A nanobody against ALG13 from Nematocida ausubeli

The surface we are looking at is mostly loops, with some helix alongside. It belongs to the UDP-N-acetylglucosamine transferase subunit ALG13, and our binder is a nanobody. Every structure and binding effect here is a model's computed guess, and none has been measured.

The target: MRLVITTGSFGFNQLIDRIILSIDIISLQYNEIYIQYGMKEPESLKNLCLDGIPVRIHKVRYYSDINEFVMGADLIITHGGTGTVISLLGNTSLLGNIPFIVIPNKELINNHQVEYCDSISSDIFVSDLDSVVNDILKGGVQKRRLGLSESLWAEEIMPYL

The starting nanobody: EVQLVESGGGLVQPGGSLRLSCAASGRTSRINEVGWFRQAPGQEREFVALIGWRGGGTDYSDSAKGRFTISRDNAKNTVYLQMNSLKPEDTGVYFCAADLIGPSLGLYWGQGTQVTVSS

The two are predicted to dock like this:
């Protein structure tokens, strides 16, 4: 199975560090992992050693097309940036309703990503750094349709498509 | 495409203040977030502050917290960085960067404005 992780243009190193810390467990279910790391590659990813772990890691700083980057994913983990969430929600019909989990970056001073994710939490699956590995393991082959309201679709997503 | 132009840099004494401006032009309707970054000679660019263009909040680096304030004026397509209590360690070239809503990731960078805090 393929796991895809996005961290936006500015990055989210704690999310990547948490994934790398648990790579041996995650690799039992996901034999391909795509990691978009943003502005600064974290040391855990830069220095990653897979010694005998049967997983392929693909890493990029930035993708040129989110549809191409997430193609064939079984699960998407994202930092919850407004632009990324809008793009994922706008492409659900084209992407076959690939489940995605939003992990807000709570270490920023204002937690602006948390405030945004809370405002739309009824329509998307929001989790945290402490739960993310367990959520990945529970998200195996099951594809879950995230809830979308018609007003969220019409007012927040369609104008950007 | 979006173009960003920084202004307001200069020479200031320790404890002084400066206000930087980042004027955006081009397809500004697609702007998602705008940040300020700085670079001292021989060092990598360092995050200073971030603001959401369409709502959301602001974020600051530890070194900026309590001294710097990021704000926006969407009518003027401009983001500001108010820098107070400046220290020699704040010396560097200050860049603004924006990302856009859309299928691609990446940052659009300005050319930078020099800030020099001399003791």

Numbering is sequential along each chain, rather than by antibody convention. At the outset, the binder's CDR3 lies across target Ser9, Phe10 and Tyr62 through Ile66, while CDR2 reaches Leu108 and Tyr160. We compare each mutant with the baseline, the best design so far.

1. We begin with G55S, which is predicted to bind more tightly. Gly55 in CDR2 has no persistent contact, whereas serine brushes target His112. That light touch hardly explains the gain, but Ser55 joins the baseline.

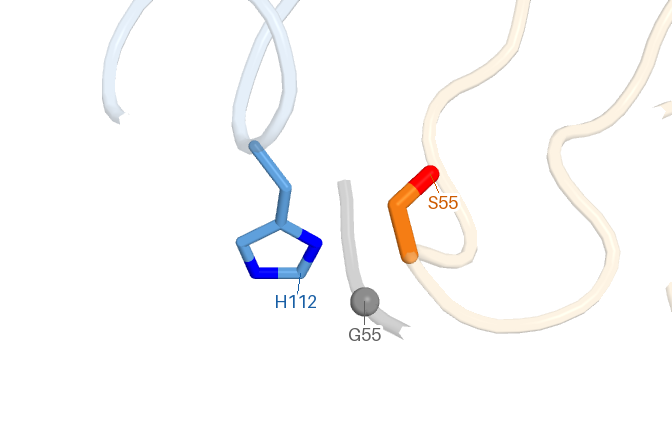
G55S near target His112, with the old side chain gray, the new one orange and target residues blue. These views use one predicted model apiece and draw its polar contacts as dashes; the text follows the consensus of the predictions, so the two can differ.

2. With S55Y, G56K, D99I and L105P applied, predicted binding falls sharply, and no reliable pose emerges. In the baseline's CDR3, Asp99 hydrogen-bonds to target Ser9, and Leu105 makes a backbone hydrogen bond with Tyr63. Isoleucine lacks the polar group and proline the backbone NH, though we cannot apportion blame.

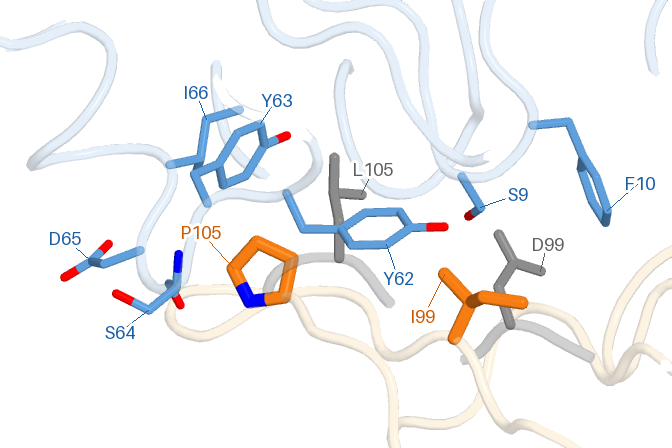
L105P and D99I with target Ser9, Phe10 and Tyr62 through Ile66.

3. Binding-wise, the mutant with D99R and S104R is predicted to be badly impaired. The model cannot place it with confidence. Asp99 sits against target Ser9 and Phe10, and Ser104 against Ser64, so long, positive arginines may not fit.

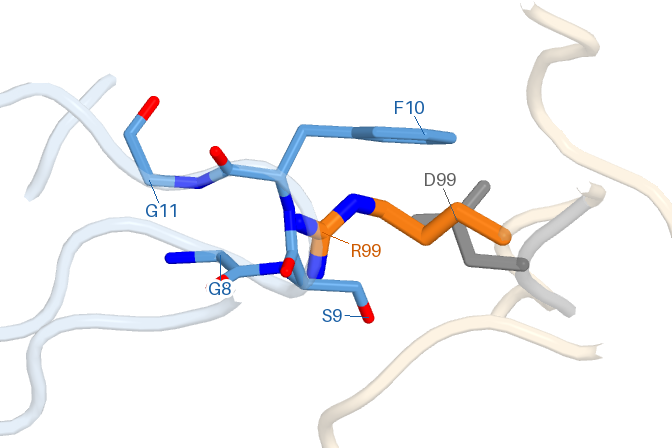
D99R overlaid on the baseline pose, beside target Gly8 through Gly11.

4. According to the model, L50N, R54Y, L105I and G106Y together greatly decrease binding. The replaced residues contact target Phe10, Tyr160, the Tyr62 region and Ser9, respectively. With all these sites disturbed and no dependable pose, the cause stays open.

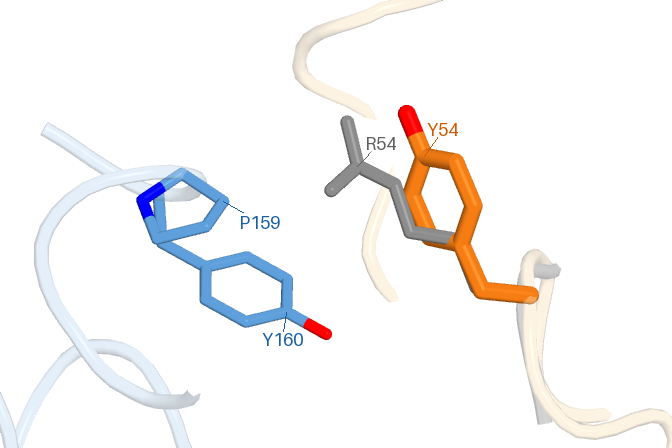
R54Y overlaid on the baseline pose, near target Pro159 and Tyr160.

5. Next is L50V, and the result is a far looser predicted binder, with no settled placement. Leu50 in CDR2 rests against target Phe10. Valine is also hydrophobic but shorter, and may not support that ring in this baseline.

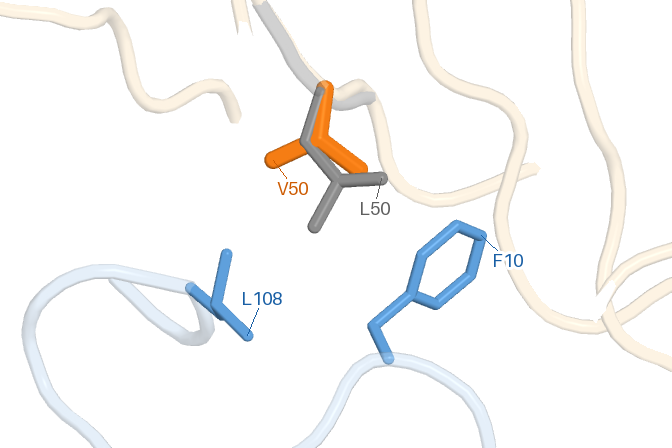
L50V overlaid on the baseline pose, near target Phe10 and Leu108.

6. With G106H applied, binding is expected to be reduced. The backbone of Gly106 in CDR3 hydrogen-bonds to target Ser9, while histidine loses that bond and only grazes it. Having no side chain probably lets glycine approach closely.

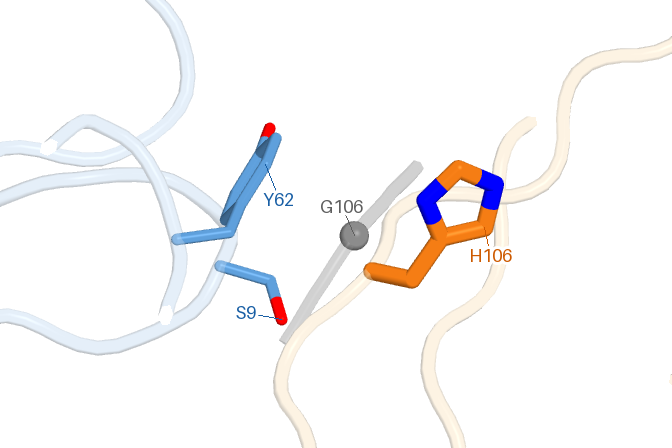
G106H beside target Ser9 and Tyr62.

7. The L50N mutant is impaired in predicted binding. Polar asparagine scarcely reaches target Phe10, where leucine made a snug contact. The binder also shifts, losing its Glu44 salt bridge to target Lys40 and its Ile101 contact with Tyr160. Position 50 seems to influence how the whole nanobody sits.

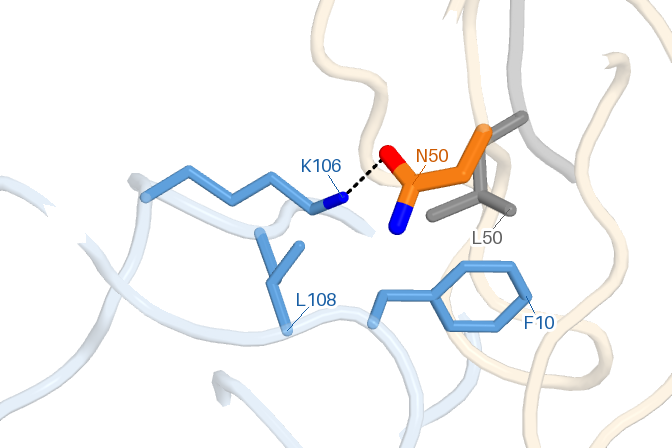
L50N with target Phe10, Lys106 and Leu108.

8. In the model, P103A leaves binding about the same. Alanine loses proline's backbone hydrogen bond to target Ile66, and the pose moves. Binder Phe47 now meets target Lys40, and Ser55 engages Leu108 and Asn110, perhaps offsetting that loss and those at binder Glu44, Asp59 and Asp99. We keep Pro103.

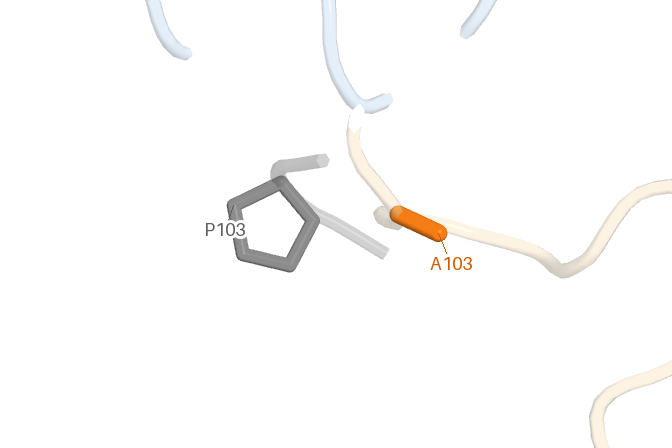
P103A, with the old binder overlaid on the new pose and no target residue near enough to draw.

9. Now take G35T, L50F, T58V and G106D, which give a much looser predicted binder with no trustworthy pose. Binder Gly35 and Leu50 both border target Phe10, and Thr58 skims Asn110. Crowding at Phe10 is plausible, as is losing Gly106's bond to Ser9.

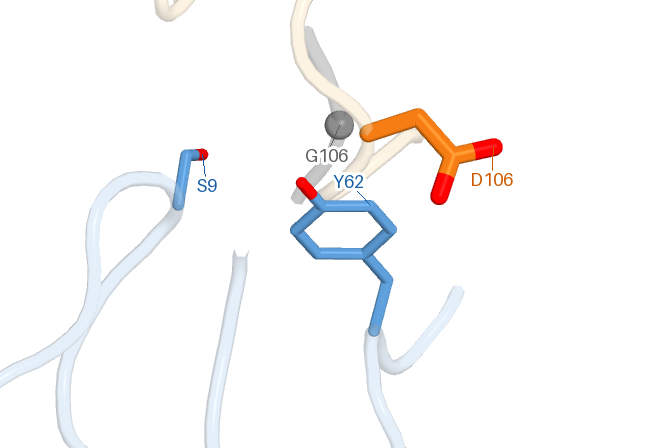
G106D overlaid on the baseline pose, beside target Ser9 and Tyr62.

10. With L105A, predicted binding is reduced. Alanine keeps the backbone bond to target Tyr63 and still contacts Tyr62 and Tyr63, but no longer reaches Gly8 or Gln36. Binder Asp99 also loses its bond to Ser9. Leucine's length apparently matters for filling this site.

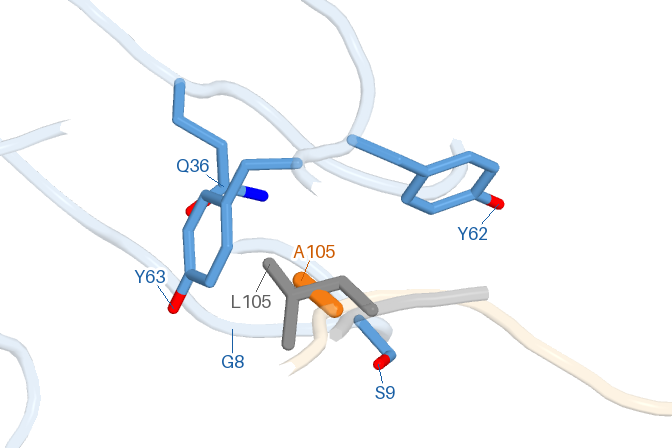
L105A among target Gly8, Ser9, Gln36, Tyr62 and Tyr63.

11. For binding, the mutant carrying N32L, G57N, S104R and L107I is computed to be severely impaired, and its placement is uncertain. Binder Leu107 covers target Ser9, Phe10 and Met39, which isoleucine's earlier branching might disrupt. Arginine near target Ser64 is another suspect, but neither is tested alone.

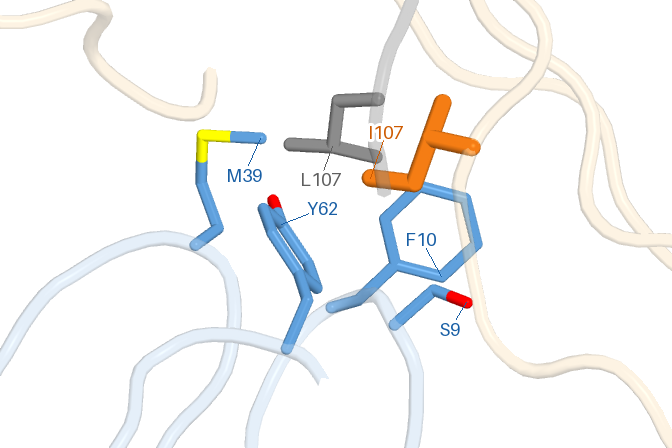
L107I with target Ser9, Phe10, Met39 and Tyr62.

12. According to the model, D59Q and S104A increase binding. Position 59 in CDR2 trades target Leu108 for Glu107, a neighbor that neutral glutamine may suit better than aspartate. Ala104 keeps serine's contact with Ser64, while binder Glu44 loses its salt bridge to Lys40. We cannot divide the credit, and both replacements enter the baseline.

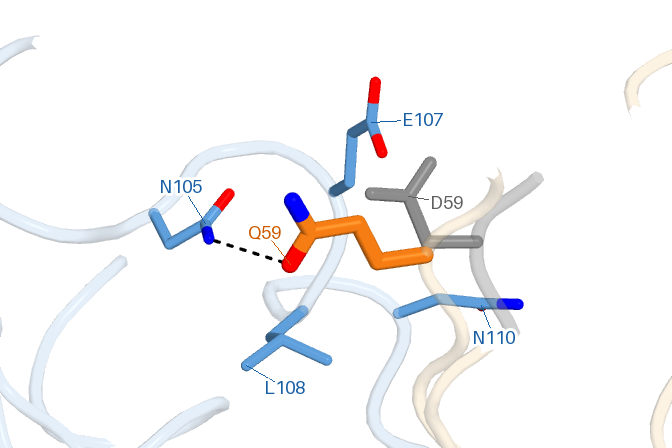
D59Q near target Asn105, Glu107, Leu108 and Asn110.

13. Here we evaluate S55L, D99I, P103H and L105N, and get a far weaker predicted binder that the model cannot seat reliably. Isoleucine cannot reproduce Asp99's bond to target Ser9, histidine replaces the proline against Asp65, and asparagine puts a polar group beside Tyr62 and Tyr63. Any could contribute.

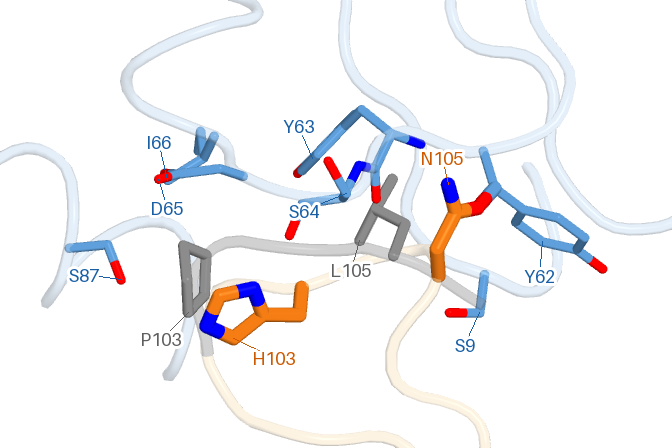
L105N and P103H with target Ser9, Tyr62 through Ile66, and Ser87.

14. With A104V and L105F applied, expected binding drops steeply, leaving no convincing pose. Ala104 lies against target Ser64, and Leu105 fits among Gly8, Gln36, Tyr62 and Tyr63. Both replacements are hydrophobic but larger, suggesting that room is limited.

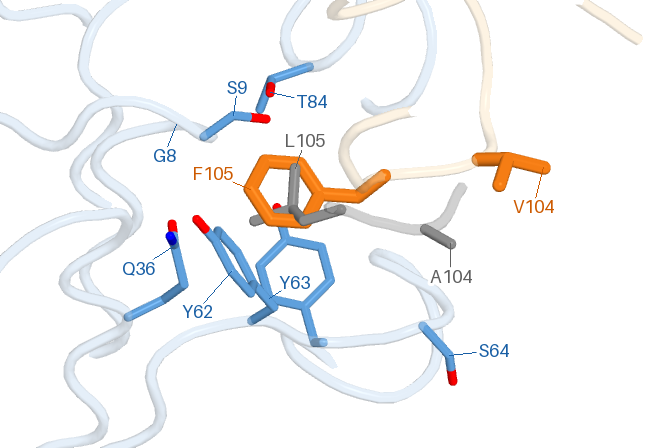
L105F and A104V near target Gly8, Gln36 and Tyr62 through Ser64.

15. The mutant with G35N, L50I, S55D and G57Q is heavily impaired in predicted binding. The first two alter the binder's surface at target Phe10, and the others add charge or bulk near Asn110. Without a credible pose, the former contacts cannot tell us which matters.

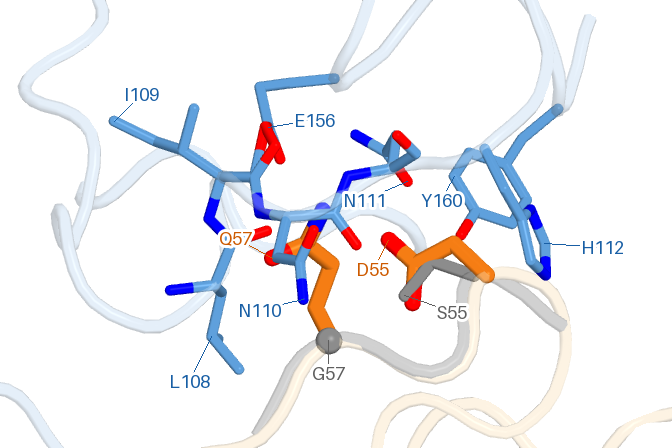
S55D and G57Q overlaid on the baseline pose, near target Leu108 through His112.

16. The model has P103Q and A104W strongly decreasing binding, and finds no clear placement. Pro103 and Ala104 run closely along target Ser64 to Ile66. Glutamine removes proline's rigidity and tryptophan adds considerable bulk, either of which could unseat the loop.

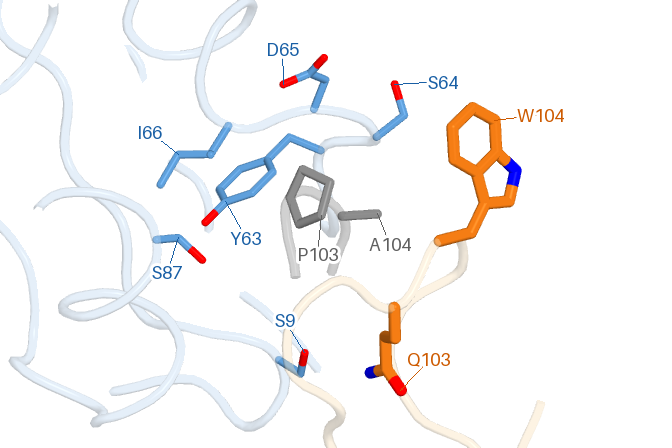
A104W and P103Q overlaid on the baseline pose, along target Tyr63 through Ile66.

17. We turn to V34W, L50V, G52D and Q59D, which yield a tighter predicted binder. Positions 34 and 52 had no lasting contacts; now Trp34 grazes target Phe10, and Asp52 hydrogen-bonds to Thr82 and its backbone. Val50 keeps the Phe10 contact, Asp59 leaves Glu107 for Asn105, and both join Asp52 against Lys106. Binder Glu33 gains a salt bridge to that lysine, and Phe47 meets Phe10 as Asp99 leaves it. Acidic neighbors plausibly suit Lys106, and the new surroundings may explain why valine, so costly alone, is tolerated. All four are carried forward, with the credit undivided.

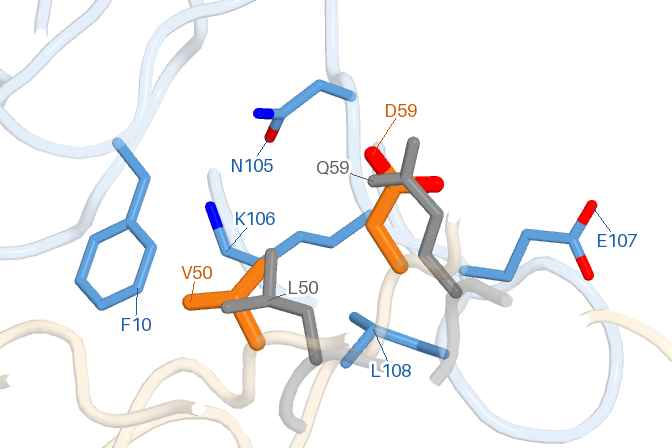
Q59D and L50V with target Phe10 and Asn105 through Leu108.

That mutant is our best overall: EVQLVESGGGLVQPGGSLRLSCAASGRTSRINEWGWFRQAPGQEREFVAVIDWRSGGTDYSDSAKGRFTISRDNAKNTVYLQMNSLKPEDTGVYFCAADLIGPALGLYWGQGTQVTVSS

It carries V34W, L50V, G52D, G55S and S104A, with position 59 back at aspartate. It is predicted to bind far better than the start, although the modelled interface is only moderately confident.

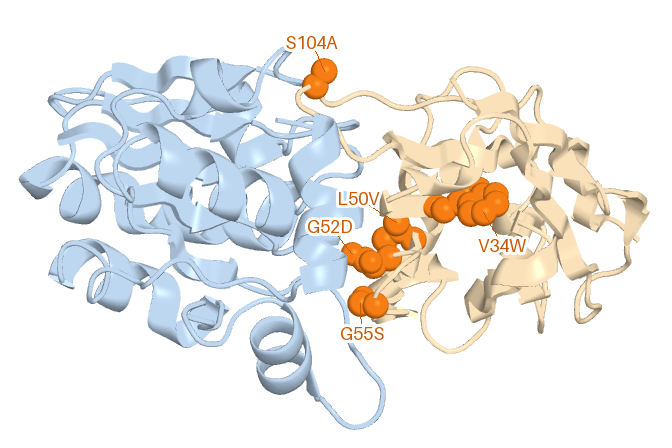
The final complex, target pale blue and binder pale orange, with side chains that differ from the start as orange spheres.

So what does this target want? The predictions favor a close-fitting CDR3, with leucine at 105 against target Tyr62 and Tyr63, glycine at 106 beside Ser9, and a small residue at 104. Asp99 and Pro103 supply hydrogen bonds to Ser9 and Ile66, though Pro103 can give way to alanine.

They also favor hydrophobic cover for target Phe10 and Met39, from binder Phe37, Phe47, position 50, Leu107 and Trp109. Around target Lys106 and Thr82, the preferred design places acidic Glu33, Asp52 and Asp59, and it keeps serine at 55.

The predictions discourage shortening Leu105, adding bulk at 104 through 106, and putting asparagine at 50. Leucine is the safer choice at 50, with valine favored only in the company of the replacements that arrived with it.